# Tuning an antibody Fv against an HD-GYP domain protein

A tyrosine sits on a loop of our target, an HD-GYP domain-containing protein from Betaproteobacteria, and both chains of the starting antibody Fv close around it. Every structure here is modelled, and each effect on binding comes from calculation rather than experiment.

Target sequence: MDGKGYPRGLTREQMSVPARMMGIADIFEALTARDRPYKKAKTLSESLFILGKMKNDNHIDPDVFDLFIREKIYLDYAKQFLEPEQLDEVDESKIPGYAP

Starting heavy and light variable domains: VH: QVQLQQSGAELMNPGASVKISCKSTGYNFILYDIEWVKQRPGHGLEWMGEIDPYLGEINHNEKFKGKAIFTADASSNTAYMELSSLTSEDSAVYYCARRRKKSPSPMDYWGQGTLVTVSA VL: DVLMTQTPLSLPVSLGDQASISCRSSQTSEYYSMSDYLEWYLQKPGQSPKLLIYKASNRYSGVPDRVSGSGSGTDFTLKISRVEAEDLGVYYCFQSLQLPLTFGGGTKLEIK

Folding the sequences together gives this model.
């Protein structure tokens, strides 16, 4: 499969997420959502920073968190769901609780 | 079972302050904002503001800025609203409600309401 | 502020009647449709408000089919095809498009 996450037969369907990723995907979607016109949606780097803080605060599974970052799974979500202005540069070394 | 449980009724003197709690159970607290709504006797509903309970980010109705202070404690799944400098205009039922951060974001669950009465 | 104007303020009915409640917003958005942020709530006497309709026309879980929402632009309608005793109370429309978030003034559905 490609190196950017979980490929699927792409017919405009949303990319599937393995069951072990469902909790972290829900949190990531909540952070990046643009569904409130009066709120500024988080950028990719801001969302990953907050996700790392949540991992350190024991709100997410640390092994799933490490996989989500190391395998660049967040990029598959970013390409599908984030607006261009949210797609900023990510420095993984600055994500709290992540050791590359 | 999703539940928002508010603290009990308060009888207050003018000029005092009161802090209302809203404890959430049965759902992932950090995926939702907490909304605060005022209802004076014989009046309609009035949105006061909202708080992101993990990040602490707040949106106020400007009418209540300076009157109401919103806080939250993600570790106890509890949101708070503090009302200051109480007057008879503050006598009302105050509701908390949740709104999912991701659309659709209606207020699908509400607390039972907290009656605040400011004596004359 | 977005003013949400409900009519009528009071709607006396007999059980079994059809009821229709109007909600008009004073504005919308260039980039967003008000219908995506338009909700209806029912407050029965002595109770907290409860969600009926979101995104102008979607019934919330457990809301009976006789309750429906419609509308677009700035004009929205809630209809009850056959009023039952459990439908009595005050209906509020609500917009979540623009700060401050605002309710309509309410429509009291009551027995004649």

Numbering is sequential along each chain. Antibody residues are marked heavy or light, and all others belong to the target. The tyrosine is Tyr38, in a loop that includes Asp35, Arg36, Pro37 and Lys39. Helices contribute the acidic Asp26 and Glu29 and the nonpolar Ile27, Ile50 and Met54. Each mutant is built from, and compared with, the running best.

## 1. Light L99Y and light L101M

With light L99Y and L101M, predicted binding goes down. Both CDR-L3 leucines rest against Tyr38, whereas their replacements turn to Arg36, with the new tyrosine hydrogen-bonding to it. Light Gln98 picks up Tyr38, but heavy Glu50 and heavy Asn59 let go of it. Disturbing the ring's surroundings probably costs more than the new contacts return.

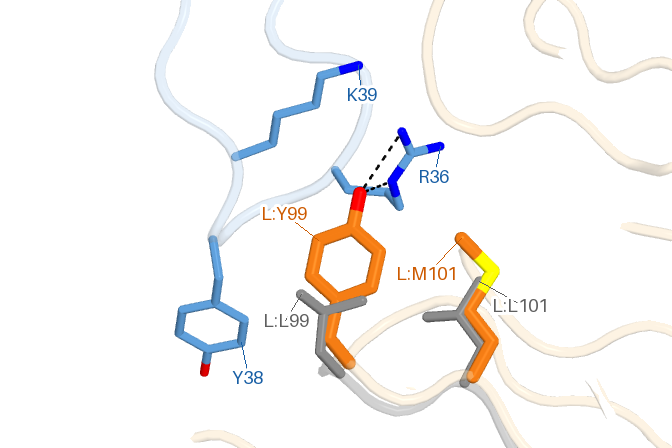
Light L99Y and L101M near Arg36, Tyr38 and Lys39, with old side chains gray, new ones orange and target residues blue. Here and below, any dashes link polar atoms that lie close in one sampled model; some don't hold up in repeat predictions, and the text doesn't count them.

## 2. Heavy K102A and heavy P104L

Per the model, heavy K102A with P104L probably boosts affinity. In CDR-H3, heavy Ala102 gives up the lysine's salt bridge to Glu29 but still touches that residue. Heavy Leu104 lies against Asp35, where the proline had no steady contact. The added packing may outweigh the lost bridge, though neither substitution is tested alone. This mutant becomes the running best.

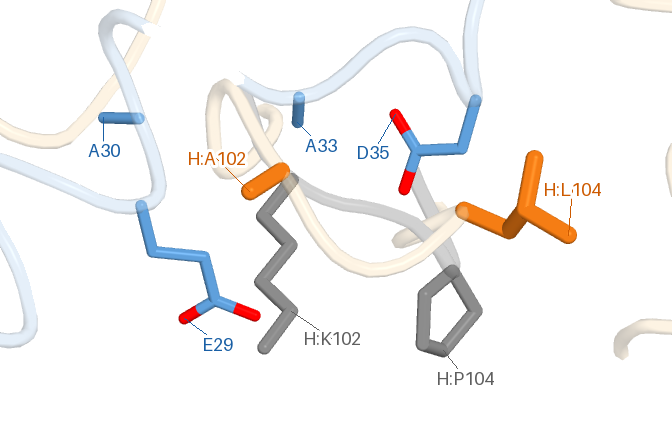
Heavy K102A and P104L beside Glu29, Ala30, Ala33 and Asp35.

## 3. Heavy L31R and heavy E57D

The computed effect of heavy L31R and E57D on binding is negative. In CDR-H1, heavy Arg31 forms a salt bridge with Asp26 but drops the leucine's contact with Ile27. In CDR-H2, heavy Asp57 seems too short to keep the glutamate's salt bridge to Lys42. The mutant trades one ion pair for another while losing a hydrophobic contact.

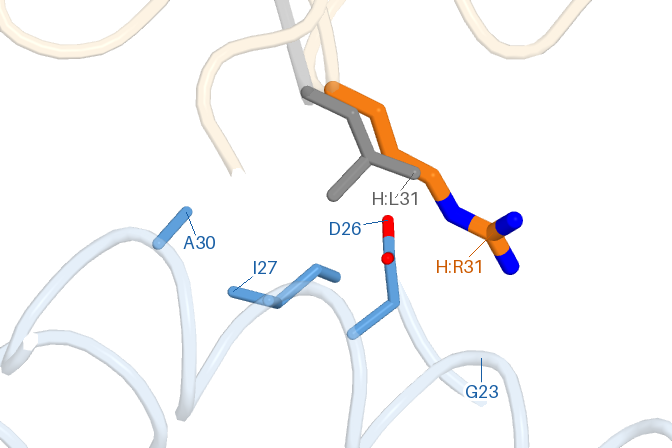
Heavy L31R beside Asp26, Ile27 and Ala30.

## 4. Heavy A102Y and light L101V

Predicted binding strength for heavy A102Y with light L101V seems lower than for the running best. Light Val101 still meets Tyr38. Heavy Tyr102 leaves Glu29 for Ala30 and hydrogen-bonds to Asp35 through its backbone. Heavy Leu31 and heavy Lys101 lose their packing on the target, suggesting that the large ring displaces its neighbours.

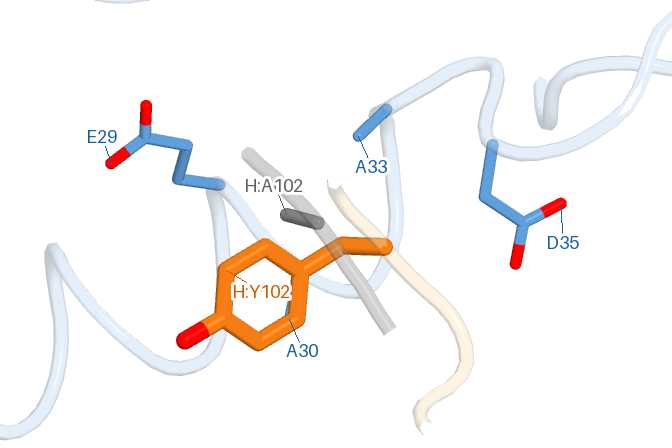
Heavy A102Y among Glu29, Ala30, Ala33 and Asp35.

## 5. Heavy E50I and heavy L104D

Under heavy E50I and L104D, modelled binding falls. Heavy Glu50 both touches Tyr38 and hydrogen-bonds to it, while isoleucine lacks a polar group and hardly reaches the ring. Heavy Asp104 loses the leucine's contact with Asp35, plausibly through charge repulsion, and only grazes Arg36.

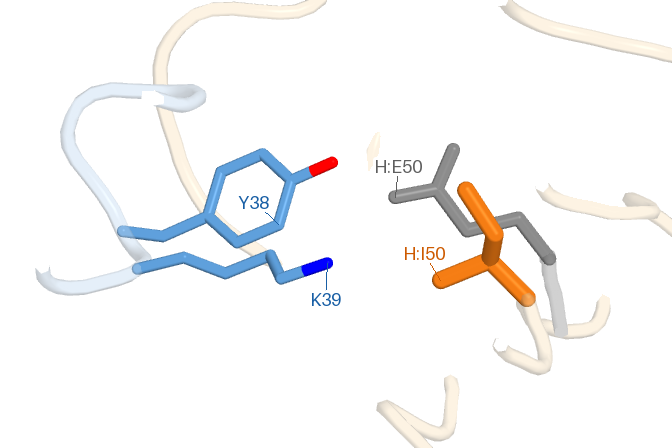
Heavy E50I next to Tyr38 and Lys39.

## 6. Heavy R100M and light Y37L

Heavy R100M with light Y37L probably lowers affinity, according to the model. In the running best, heavy Arg100 forms salt bridges with Asp26 and Glu29 and a backbone hydrogen bond to Arg36. The uncharged methionine keeps none of these. In CDR-L1, light Leu37 stays against Pro37 but loses the tyrosine's hydrogen bond to the Asp35 backbone. Either loss could matter.

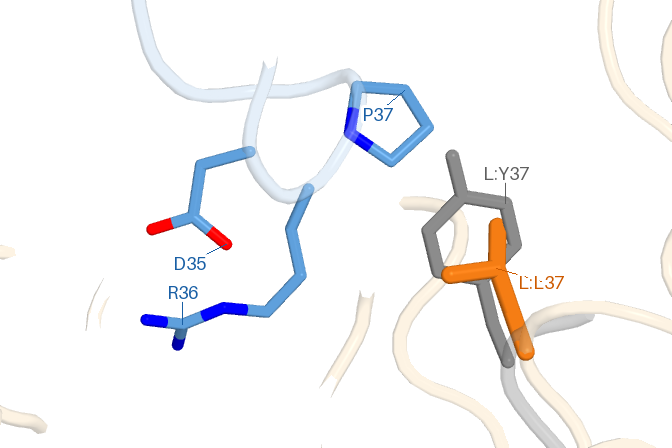
Light Y37L beside Asp35, Arg36 and Pro37.

## 7. Heavy D33W and heavy E57Y

The predicted effect of heavy D33W and E57Y is strongly negative. Heavy Asp33 and heavy Glu57 pair with Lys39 and Lys42, respectively. The tryptophan finds no steady partner, the tyrosine only brushes Lys42, and packing around Tyr38 thins. These lysines appear to prefer opposite charges to aromatic bulk.

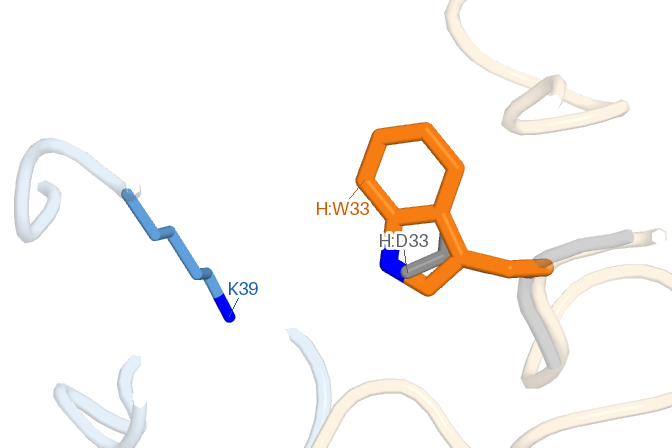
Heavy D33W near Lys39.

## 8. Heavy Y54L and light L99Y

For heavy Y54L with light L99Y, computed binding looks far weaker than for the running best. Heavy Tyr54, in CDR-H2, lies against Met54 and His59 and hydrogen-bonds to Asp57 and the Met54 backbone. Leucine has neither its ring nor its hydroxyl, and the other substitution removes a leucine from Tyr38. The model cannot place this mutant reliably, so its contacts offer no explanation.

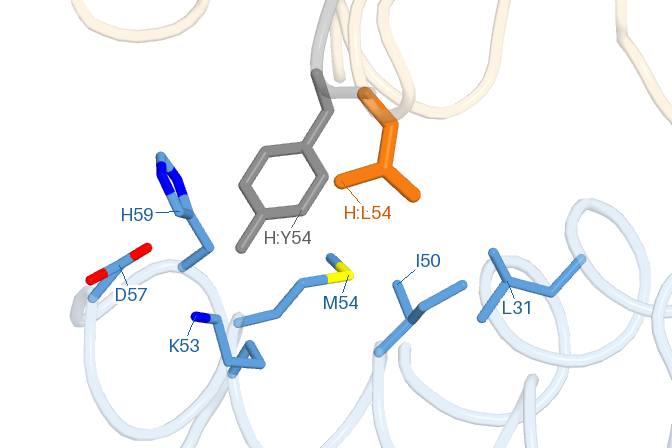
Heavy Y54L with Ile50, Met54, Asp57 and His59.

## 9. Heavy D33W and heavy A102N

Predicted binding drops with heavy D33W and A102N. This time heavy Trp33 touches Lys39 and hydrogen-bonds to Asp35, but the salt bridge is again missing. Heavy Asn102 keeps the alanine's contact with Glu29, while heavy Leu31, Glu50 and Lys101 each lose packing. The tryptophan's new contacts seem a poor exchange for the charge.

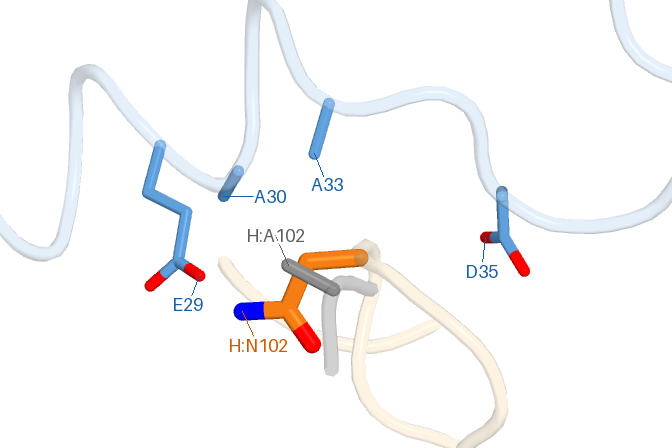
Heavy A102N among Glu29, Ala30, Ala33 and Asp35.

## 10. Heavy A102I and light Y32V

Heavy A102I with light Y32V is expected to reduce affinity. Heavy Ile102 adds Ala30 to its Glu29 contact, but heavy Leu31 slips off Asp26. In CDR-L1, light Val32 no longer reaches Pro37. Aromatic rings pack well against proline, so losing the tyrosine is a plausible cost.

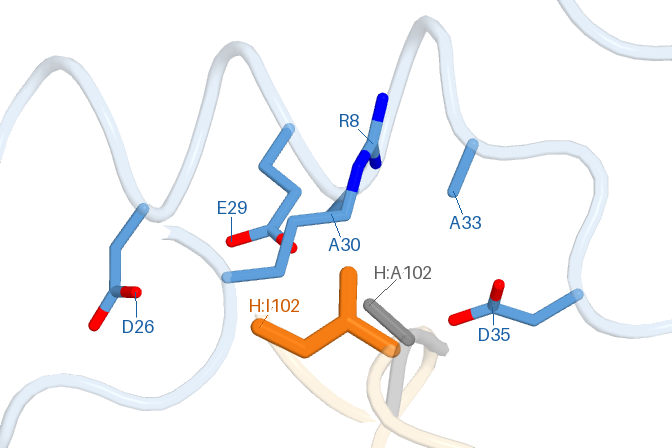
Heavy A102I near Asp26, Glu29 and Ala30, with the old binder laid onto the new pose.

## 11. Heavy L31E and heavy R99K

The modelled effect of heavy L31E and R99K is sharply negative. Heavy Glu31 loses the leucine's hold on Asp26 and Ile27, probably because an acid suits neither an acidic nor a nonpolar neighbour. Heavy Arg99 packs against Arg36 despite their like charges, whereas the lysine loses that contact and scarcely meets Tyr38.

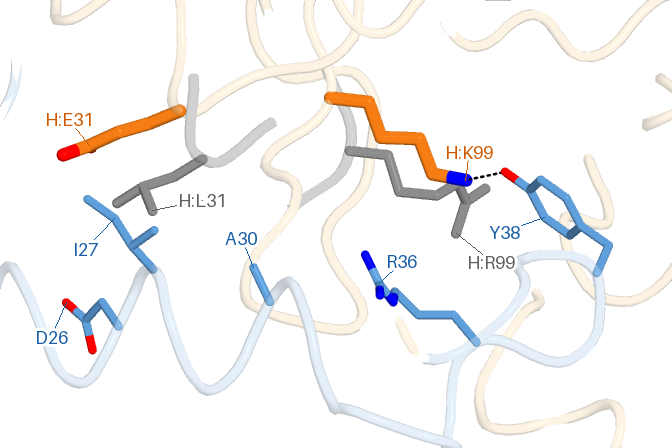
Heavy L31E and R99K with Asp26, Ile27, Arg36 and Tyr38.

## 12. Heavy A102H and light L99F

Predicted binding for heavy A102H with light L99F seems much weaker than for the running best. Heavy His102 extends beyond Glu29 to Ala30 and Asp26, hydrogen-bonding to the Asp26 backbone. Light Phe99 stays on Tyr38, though heavy Asn59 leaves it. Crowding is possible, but the contacts do not explain so large a drop.

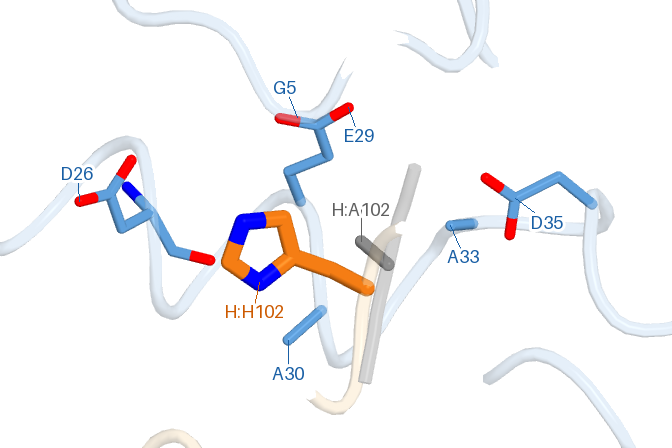
Heavy A102H beside Asp26, Glu29 and Ala30.

## 13. Heavy R99I and heavy R100K

With heavy R99I and R100K, computed binding stays about the same. Heavy Ile99 packs against Arg36 without bringing a positive charge to it. Heavy Lys100 keeps its backbone hydrogen bond to Arg36 but loses the salt bridges to Asp26 and Glu29. A gain and a loss may be cancelling, and the running best is unchanged.

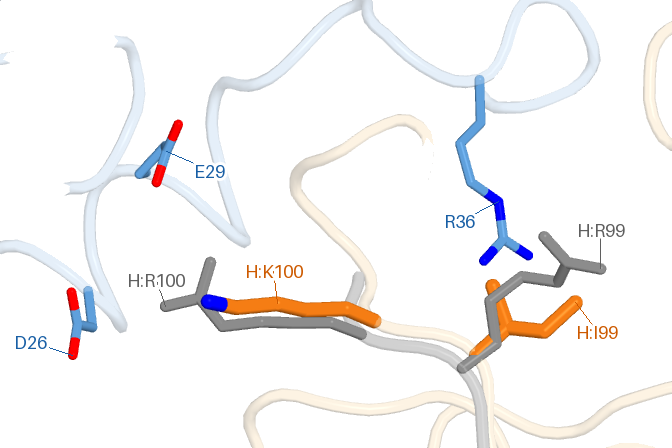
Heavy R99I and R100K with Asp26, Glu29 and Arg36.

## 14. Heavy R100Q and light Y37F

Per the model, heavy R100Q with light Y37F probably weakens binding. Heavy Gln100 retains the backbone hydrogen bond to Arg36 but cannot form salt bridges. Light Phe37 still covers Pro37, yet without a hydroxyl it loses the bond to the Asp35 backbone. As in mutant 6, the two polar losses come together, so their shares are unknown.

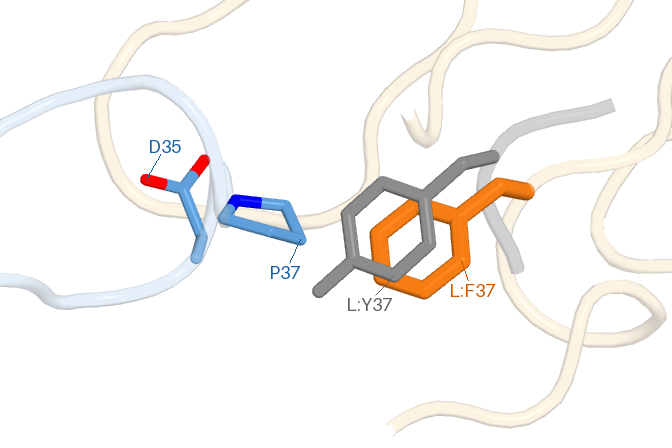
Light Y37F beside Asp35 and Pro37.

## 15. Heavy L55F and light L101I

The effect of heavy L55F and light L101I on predicted binding is strongly negative. Heavy Phe55, in CDR-H2, keeps Ile50 and also reaches the target's Leu31, while light Ile101 remains against Tyr38. However, heavy Tyr54 loses its hydrogen bond to the Met54 backbone. The larger ring may nudge it aside, though the contacts hardly account for the size of the fall.

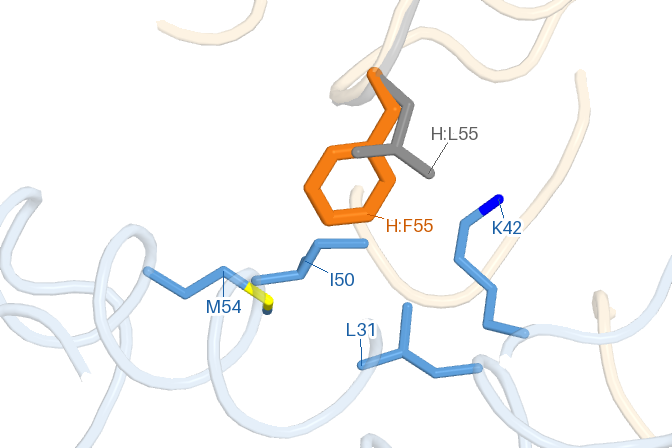
Heavy L55F among the target's Leu31, Lys42, Ile50 and Met54.

## 16. Heavy R99L and heavy S103G

Modelled binding strength for heavy R99L with S103G seems higher than for the running best. Heavy Leu99 keeps the packing on Arg36 without the like charge, and light Ser96 gains a hydrogen bond to that arginine, although heavy Asn59 leaves Tyr38. Heavy Gly103 preserves the bond to Asp35, which needs only backbone. Relief of repulsion fits mutant 13 too, but glycine's flexibility may also contribute. Both substitutions are kept.

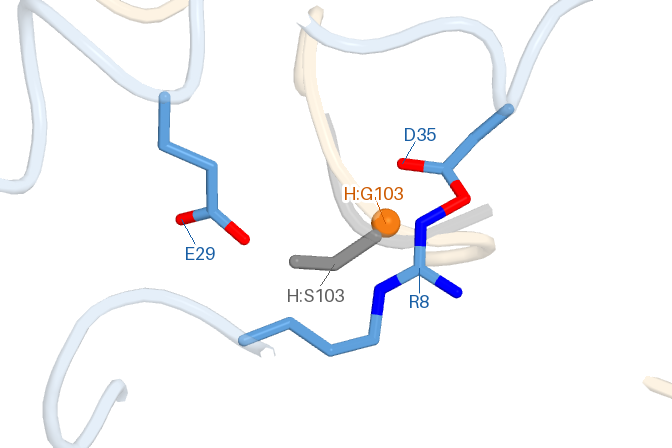
Heavy S103G near Arg8, Glu29 and Asp35.

## The resulting design

The overall best is mutant 16, which carries heavy R99L, K102A, S103G and P104L, all in CDR-H3. Its interface is modelled with confidence, and its predicted binding is far stronger than that of the starting Fv.

Final sequences: VH: QVQLQQSGAELMNPGASVKISCKSTGYNFILYDIEWVKQRPGHGLEWMGEIDPYLGEINHNEKFKGKAIFTADASSNTAYMELSSLTSEDSAVYYCARLRKAGLSPMDYWGQGTLVTVSA VL: DVLMTQTPLSLPVSLGDQASISCRSSQTSEYYSMSDYLEWYLQKPGQSPKLLIYKASNRYSGVPDRVSGSGSGTDFTLKISRVEAEDLGVYYCFQSLQLPLTFGGGTKLEIK

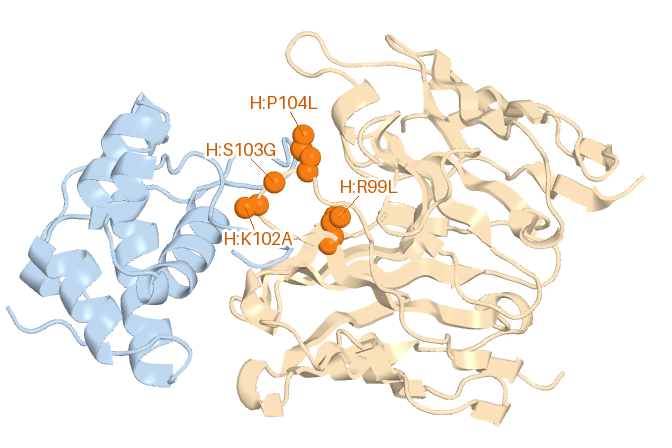
The final complex, with the target pale blue, the binder pale orange and side chains that differ from the start as orange spheres.

## What this target wants

Because the substitutions come in pairs, preferences at single positions are inferences. Along the target loop, the predictions favor leucines at light 99 and 101 and glutamate at heavy 50 around Tyr38, tyrosines at light 32 and 37 against Pro37, and acids at heavy 33 and 57 facing Lys39 and Lys42. On the helices, they favor heavy Leu31 against Ile27, heavy Tyr54 against Met54 and His59, and heavy Leu55 against Ile50.

In CDR-H3, they favor an uncharged aliphatic residue at heavy 99 beside Arg36, arginine at heavy 100 for Glu29, small residues at heavy 102 and 103, and leucine at heavy 104 against Asp35. They argue against like charges facing each other, bulk at heavy 102, and aromatic replacements for the interface's leucines and acids. Extra contacts alone do not ensure better predicted binding, especially when established ones are lost in exchange.